Mutating a nanobody against a bacterial immunity protein

The target is immunity protein 27 of a bacterial polymorphic toxin system.

Target sequence: MQLTPEETQLIGAWLYTNAKLQADANAQRIEWLLDHQLRYVARDESGWLRLYQDPADGRYWELSFPQGHLQGGGPPALTRLEREEAIRRYGLVC

Starting nanobody, numbered sequentially along the chain: QVQLVESGGGLVQAGGSLRLSCAASGSSYRGDPMGWYRQAPGKQRELVAAISSAGSARYADSVKGRFTLSRDNAKNTVYLQMNSLKPEDTAVYYCNVLVALSYWGQGTQVTVSS

The predicted pose of the binder on its target:
């Protein structure tokens, strides 16, 4: 499902179902968005954060792992960044 | 679609070492953060270690200091060096991308005898 104009954040979670680790609906949607709607722009110096852009409206989105301390890593999240902040954080030219 | 092939498992005595490999092929999240997970019989699958696209690694407390995760982005391969192995490290080990858990490989069995 494509991002709506009103959305500013998607936060994924892990589910433990029948002793298996699975992505919840938000984490699955994040995966789909990265594959089909969003375009990769840059990564940060640490390599844990990645910047994407939605070609439909030009909005910037940062992929992060905000619960990364949980057992060495955590589920993904997408957070909208304003254009100026995206330029500053990722050193974009233009 | 991404295919993930784990290898390098085996039987080892406590205190021993093993090196696991995870080769990725197919359509690529080249440079994506990657993780190693493990699942012992009757237990939930857990994230053991993760490595960023820039090679920065993080570890679960239970393996910190004993396991070292590295990657070779040119070969799309991630390596888990496991030292000072303990019987509680016995599990099937799996690799995957952190952002996508929709597909799992067969894993590689690690068995640590006392």
């Amino acid at each position: 499902m494509q991002l709506t104009p009103e959305e500013t954040q998607l936060i994924g979670a892990w589910l433990y179902t029948n002793a298996k680790l699975q992505a919840d609906a938000n984490a699955q949607r994040i995966e789909w968005l990265l594959d089909h709607q969003l375009r990769y722009v840059a990564r940060d110096e640490s390599g844990w954060l990645r910047l994407y852009q939605d070609p439909a409206d030009g909005r910037y989105w940062e992929l992060s792992f905000p619960q990364g301390h949980l057992q060495g890593g955590g589920p993904p999240a997408l957070t909208r960044l304003e254009r100026e902040e995206a330029i500053r954080r990722y050193g974009l030219v233009c | 679609q991404v295919q993930l092939v784990e290898s390098g498992g085996g039987l080892v005595q406590a205190g021993g070492s093993l090196r696991l490999s995870c080769a990725a092929s197919g359509s690529s999240y080249r440079g994506d953060p990657m993780g190693w997970y493990r699942q012992a019989p009757g237990k939930q699958r857990e994230l053991v270690a993760a490595i960023s696209s820039a090679g920065s690694a993080r570890y679960a407390d239970s393996v910190k200091g004993r396991f070292t995760l590295s990657r070779d982005n040119a070969k799309n391969t991630v390596y888990l060096q496991m030292n000072s192995l303990k019987p509680e490290d016995t599990a099937v080990y799996y690799c995957n991308v952190l952002v996508a858990l929709s597909y799992w490989g067969q894993g590689t069995q690690v068995t640590v005898s006392s």

All structures and outcomes here are computed, with predictions rather than laboratory measurements deciding how each design fares.

What does Leu101Ile do in the nanobody's CDR3?

Result: The mutation is expected to enhance affinity. Leucine rests against the target's Trp14 and Leu21, while isoleucine keeps Trp14 and meets Gln22 and Ala23. Branching closer to the backbone may suit this strand surface, even though the binder's Ser102 loses a hydrogen bond. This becomes the working design.

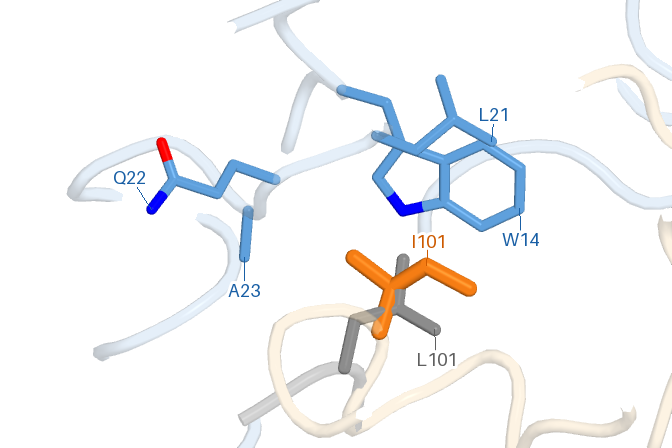
Leu101Ile, with the old side chain in gray, the new one in orange, and target residues Trp14, Leu21, Gln22 and Ala23 in blue. Throughout, dashed lines are the polar contacts of just the one model drawn; the discussion ignores those that don't recur across predictions.

How does Ile51Phe/Ala54Gln fare in CDR2?

Result: Binding is predicted to weaken sharply. The original residues only graze the target between Arg43 and Trp48, and the mutant cannot be placed reliably, so there are no new contacts to explain the loss.

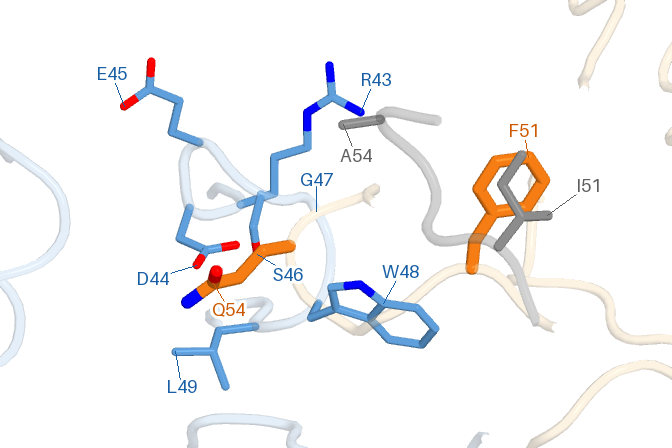
Ile51Phe/Ala54Gln laid onto the working design's pose, beside target residues Arg43 to Leu49.

What happens with Leu98Phe/Val99Tyr/Ala100His in CDR3?

Result: These mutations are expected to reduce affinity. Phe98 trades the target's Trp14 for Trp48, Tyr99 gains a backbone hydrogen bond to target Gly72, and His100 hardly reaches Glu31, which alanine touched. The nanobody shifts, and its framework Tyr37 leaves target Leu21. Together, the rings may be too bulky for the original fit.

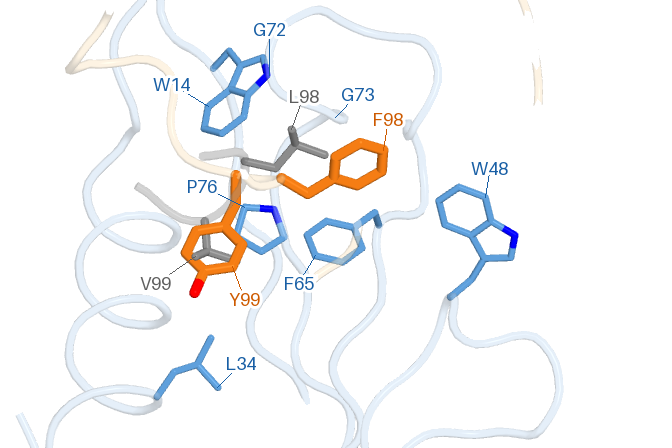
Leu98Phe and Val99Tyr with target residues including Leu34, Trp48, Phe65 and Gly72.

What about Leu98Ile/Ile101Thr, also in CDR3?

Result: The pair is predicted to weaken binding. Ile98 keeps the target's Phe65 but gives up Trp14 and Gly73, while the smaller, more polar Thr101 loses target Gln22. Thinner hydrophobic packing is a plausible cause, though either mutation could be responsible.

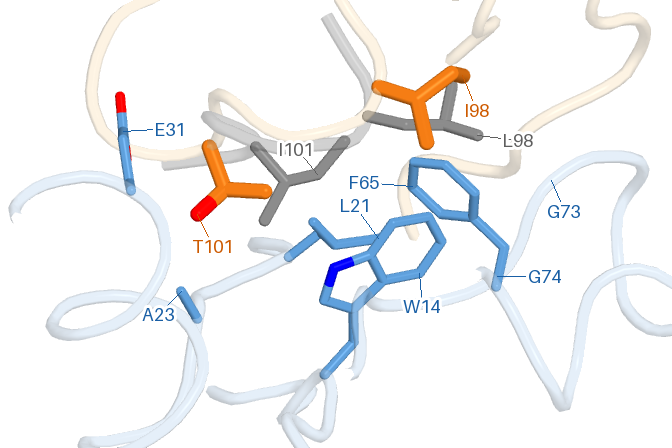
Leu98Ile/Ile101Thr with target residues including Trp14, Ala23, Phe65 and Gly73.

What does Ala54Val/Arg58Lys/Val99Ala do across CDR2 and CDR3?

Result: This combination is predicted to strengthen binding. Val54 settles against the target's Arg43 and Gly47, which alanine only brushed, and Lys58 lies against target Trp48 as arginine did. Ala99 keeps target Phe65 but withdraws from Leu34 and Leu63. A snugger CDR2 may outweigh that loss, although no mutation can be credited alone. All three enter the working design.

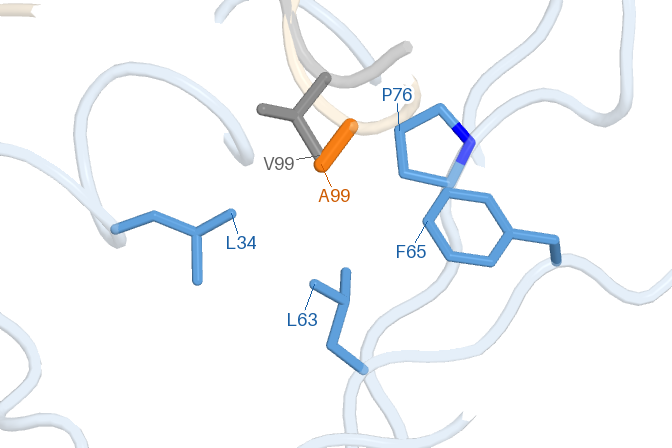
Val99Ala with target residues Leu34, Leu63, Phe65 and Pro76.

How does Ala100Leu fare in CDR3?

Result: It is expected to reduce affinity. Like alanine, leucine touches Glu31 on the target's helix, and it finds no new partner. The binder's Pro33 meanwhile loses target Phe65, so the extra bulk may disturb packing nearby.

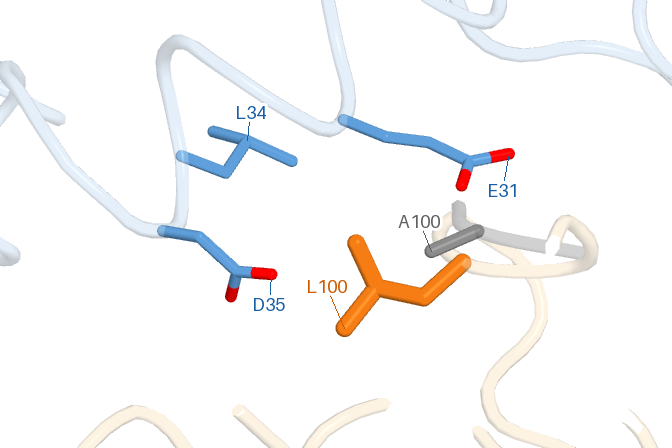
Ala100Leu with target residues Glu31, Leu34 and Asp35.

What if Ala50Thr/Leu98Tyr/Ile101Leu changes CDR2 and CDR3 together?

Result: A large drop in affinity is expected. Thr50 and Leu101 keep their predecessors' partners, but Tyr98 spreads beyond the target's Phe65 to Trp48, Gly72 and Gly73. The nanobody moves, its Tyr37 and Gln39 losing target Leu21 and Ala19. This resembles the earlier design with a ring at 98, casting suspicion on the tyrosine.

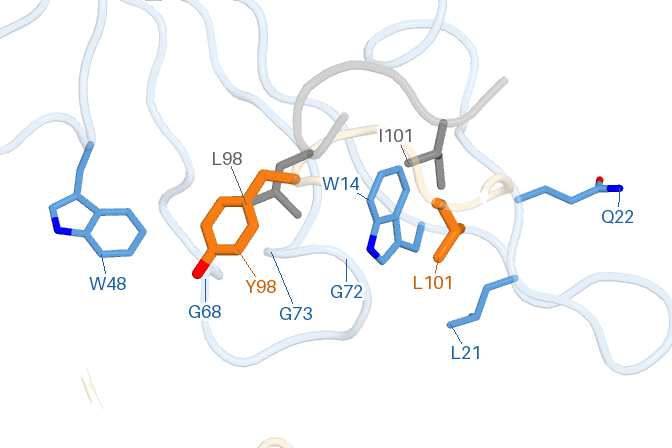
Leu98Tyr and Ile101Leu with target residues including Trp14, Leu21, Trp48 and Gly73.

What does Asp32Ala/Ser53Trp/Leu98Pro do, with a mutation in each CDR?

Result: Binding is predicted to weaken greatly. Ala32 gives up a salt bridge to the target's Arg50. Trp53 leans on target Arg43 but lacks serine's side-chain hydrogen bonds to Gly47 and Arg50. Pro98 still touches target Phe65, yet the whole binder shifts, and the blame cannot be divided.

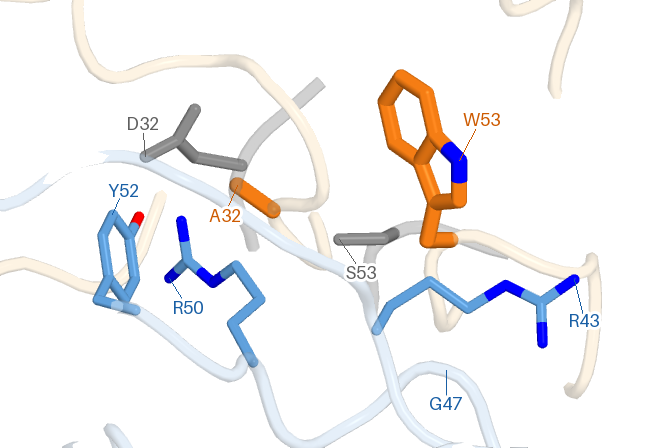
Asp32Ala and Ser53Trp with target residues Arg43, Gly47, Arg50 and Tyr52.

How about Ser52Asn/Ala100Phe, in CDR2 and CDR3?

Result: The design is expected to reduce affinity. Asn52 retains serine's hydrogen bond to the backbone of target Ser46, and Phe100 reaches beyond Glu31 to Leu34 and Asp35 on the target's helix. However, the binder's Ser53 loses its hydrogen bonds to target Gly47, and Pro33 leaves Phe65. The larger residues seem to gain contacts at their neighbors' expense.

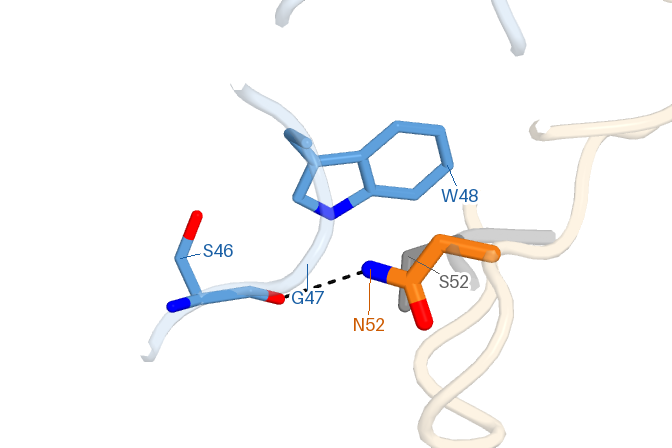
Ser52Asn with target residues Ser46, Gly47 and Trp48.

What does Ser52Thr do by itself in CDR2?

Result: Weaker binding is predicted. Threonine keeps the hydrogen bond to the target's Ser46 and adds packing there, but the binder's Ser53 again lets go of target Gly47. Even an extra methyl group appears to crowd this meeting of loops.

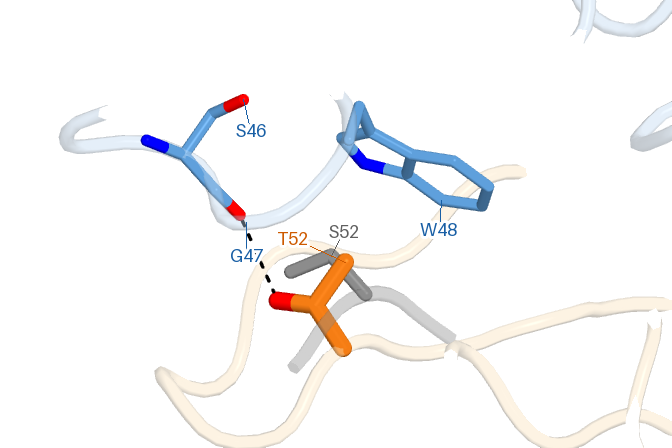
Ser52Thr with target residues Ser46, Gly47 and Trp48.

What happens with Ile51Glu/Val54Gln/Ile101Glu, spanning CDR2 and CDR3?

Result: These mutations are expected to reduce affinity severely. No dependable binding arrangement emerges, so the new contacts are unknown. Hydrophobic residues all turn polar or charged, which could be costly where Val54 met the target's Arg43 and Gly47 and where Ile101 covered Trp14 and Leu21.

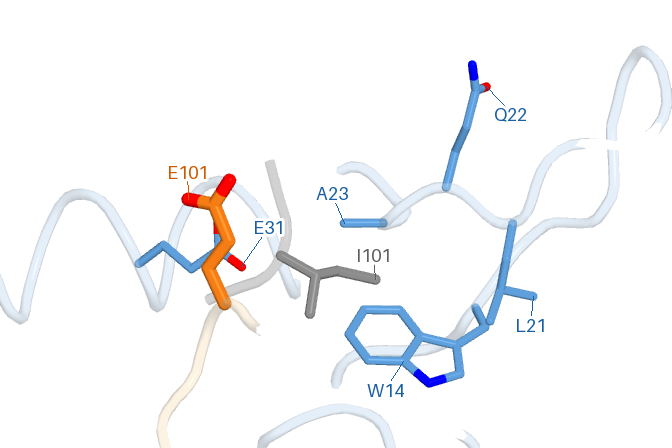
Ile101Glu with target residues Trp14, Leu21, Gln22, Ala23 and Glu31.

How does Asp32Phe/Ser52Arg/Leu98Arg fare across the CDRs?

Result: The prediction is for much weaker binding. Here too the complex is too uncertain to read. The design removes the salt bridge to the target's Arg50 and puts long, charged residues where serine met the Ser46 loop and leucine met Phe65. Any of these changes could matter.

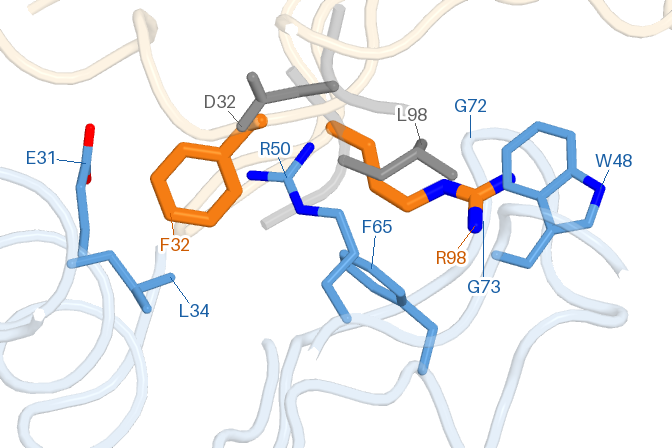
Asp32Phe and Leu98Arg with target residues including Trp48, Arg50 and Phe65.

What does Leu98Phe do alone in CDR3?

Result: It is predicted to weaken binding substantially. Phenylalanine adds the target's Trp48 and Gly73 to leucine's contact with Phe65, but the nanobody shifts. Its framework residues Tyr37, Gln39 and Arg45 lose target Leu21, Ala19 and Tyr16, respectively. A ring here is enough to move the binder, and the local gains apparently cannot repay the framework losses.

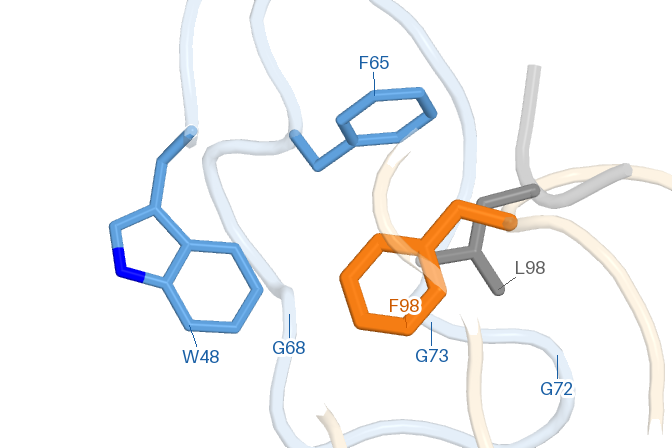
Leu98Phe with target residues Trp48, Phe65, Gly68, Gly72 and Gly73.

And Ile101Asp, in the same loop?

Result: Expected affinity falls steeply. Isoleucine covered the target's Trp14, Leu21 and Gln22, whereas the aspartate design has no trustworthy placement. A negative charge probably suits this largely hydrophobic patch poorly, which also fits the design containing Glu101.

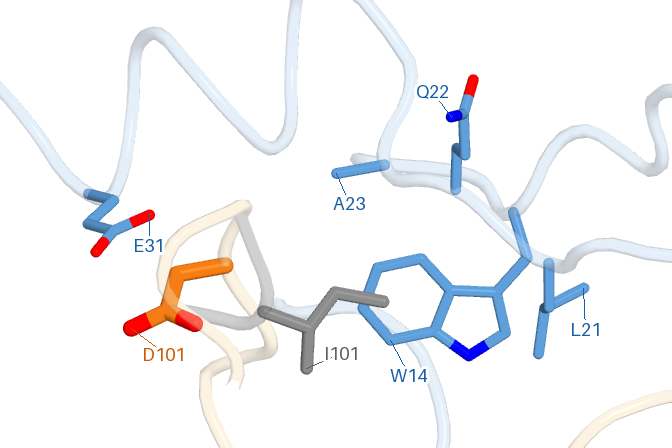
Ile101Asp with target residues Trp14, Leu21, Gln22, Ala23 and Glu31.

What does Ser28Ile/Pro33Ile do in CDR1?

Result: The pair is expected to reduce affinity markedly. Ile28 loses serine's hydrogen bond to the target's Asp35 and finds no lasting replacement. Ile33 keeps proline's partners, target Trp48 and Phe65, but the binder's Ser53 loses its hydrogen bonds to Gly47. Both the missing hydroxyl and the loss of proline's rigidity may contribute.

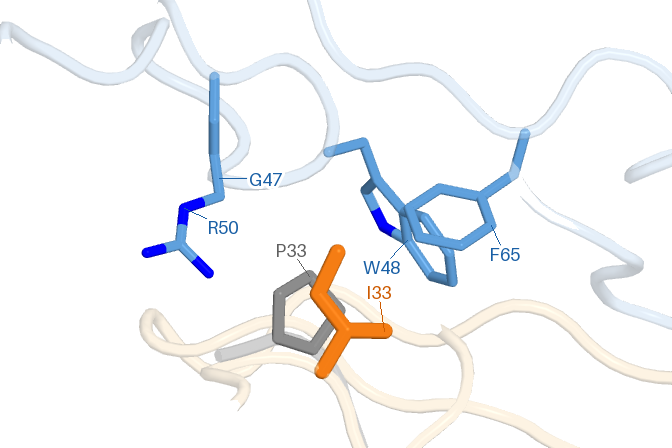
Pro33Ile with target residues Gly47, Trp48, Arg50 and Phe65.

How does Ser28Arg fare in CDR1?

Result: This mutation is predicted to weaken binding. Arginine lies against the target's Leu34 and Asp35, but serine's hydrogen bond to Asp35 is gone and no salt bridge replaces it. The binder's Pro33, Ala100 and Ile101 also lose contacts. An opposite charge nearby does not guarantee a useful pairing.

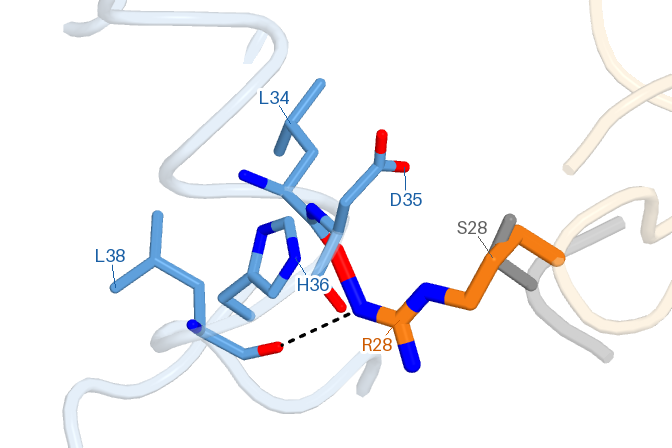
Ser28Arg with target residues Leu34, Asp35, His36 and Leu38.

What happens with Tyr29Trp/Asp32Ile, also in CDR1?

Result: These mutations are expected to enhance affinity. Tyr29 has no stable partner in the working design, whereas Trp29 lies along Glu31, Leu34 and Asp35 of the target's helix. Ile32 exchanges the salt bridge for packing against target Arg50 and Leu63. Added hydrophobic burial may outweigh the lost charge pair, though the mutations' separate effects are unknown. Both join the working design.

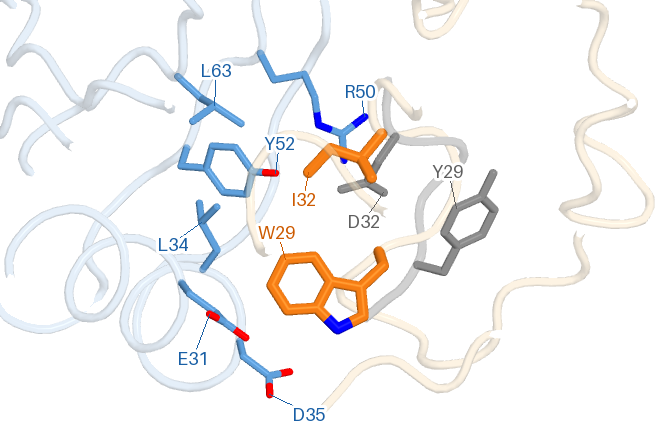
Tyr29Trp/Asp32Ile with target residues including Glu31, Leu34, Asp35, Arg50 and Leu63.

What does Leu98Pro do alone in CDR3?

Result: Far weaker binding is predicted. Proline keeps the target's Phe65 and adds Gly73, so its own contacts do not explain the drop. Farther away, the binder's Gln1 and Ser28 lose their hydrogen bonds to target Asp35, perhaps because proline's constrained backbone alters how the loops sit.

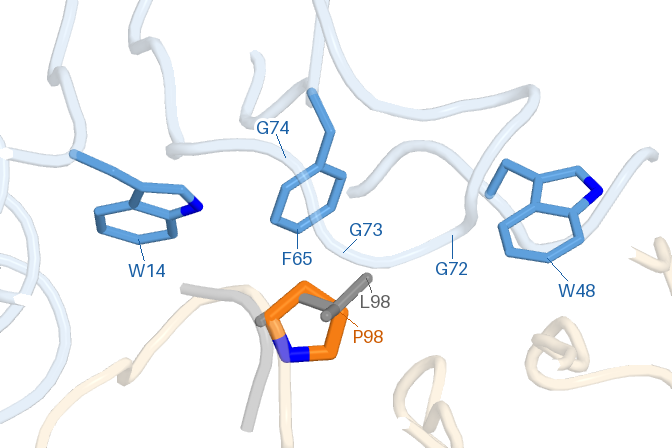
Leu98Pro with target residues including Trp48, Phe65 and Gly73.

How about Pro33Asn in CDR1?

Result: The mutation is expected to reduce affinity. Asparagine touches the target's Trp48 and Phe65 as proline did, but the binder's Arg30 loses a backbone hydrogen bond to target Arg50, and Ile32 leaves Leu63. Since the design with hydrophobic Ile33 also fared poorly, proline's shaping of the loop may matter as much as its nonpolar surface.

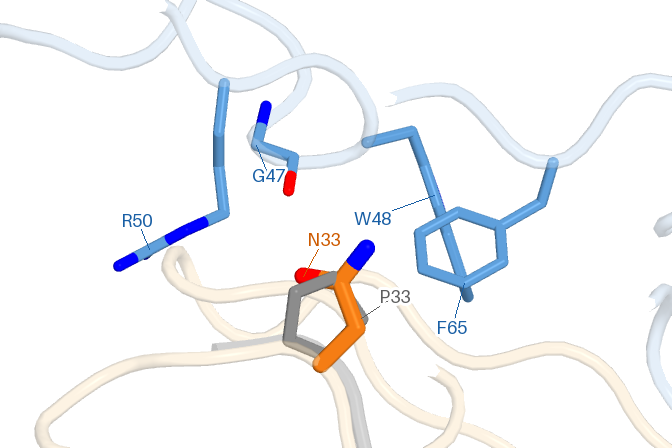
Pro33Asn with target residues Gly47, Trp48, Arg50 and Phe65.

The best design overall carries Tyr29Trp/Asp32Ile/Ala54Val/Arg58Lys/Val99Ala/Leu101Ile. It is predicted to bind much more strongly than the starting nanobody, and its interface is modelled with confidence.

Final sequence: QVQLVESGGGLVQAGGSLRLSCAASGSSWRGIPMGWYRQAPGKQRELVAAISSVGSAKYADSVKGRFTLSRDNAKNTVYLQMNSLKPEDTAVYYCNVLAAISYWGQGTQVTVSS

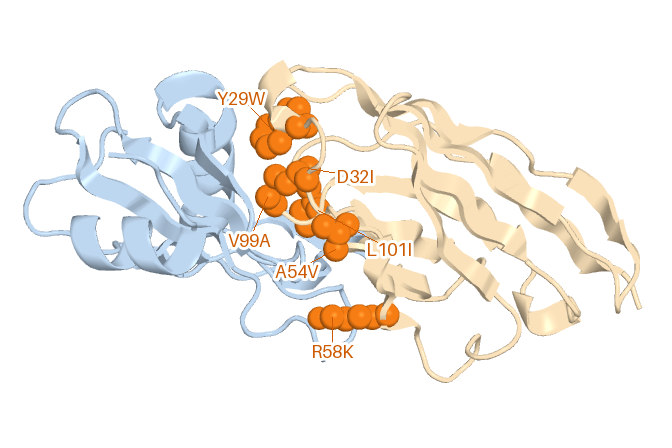
The final complex, with the target in pale blue, the binder in pale orange and the side chains that differ from the start as orange spheres.

For this target, the predictions favor close hydrophobic packing held in place by small hydrogen-bonding residues. In CDR1, that means Ser28 bonding to the target's Asp35, Trp29 along its helix together with Ile32 against Arg50 and Leu63, and Pro33 against Trp48 and Phe65. In CDR2, serines at 52 and 53 bond to the backbone of the target's Ser46 and Gly47, supported by Val54 and Lys58, which arrived together with Ala99.

In CDR3, the predictions favor leucine at 98 against the target's Phe65, small residues at 99 and 100, and isoleucine at 101 over target Trp14 and the Leu21 strand. The framework belongs to the interface too, with Tyr37, Gln39 and Arg45 holding target Leu21, Ala19 and Tyr16.

The changes to avoid, by these predictions, are aromatic rings or proline at 98, negative charge at 101, extra bulk at 52 or 100, and replacement of Ser28 or Pro33. New contacts tend not to pay when they pull the framework or a neighboring loop away from the target.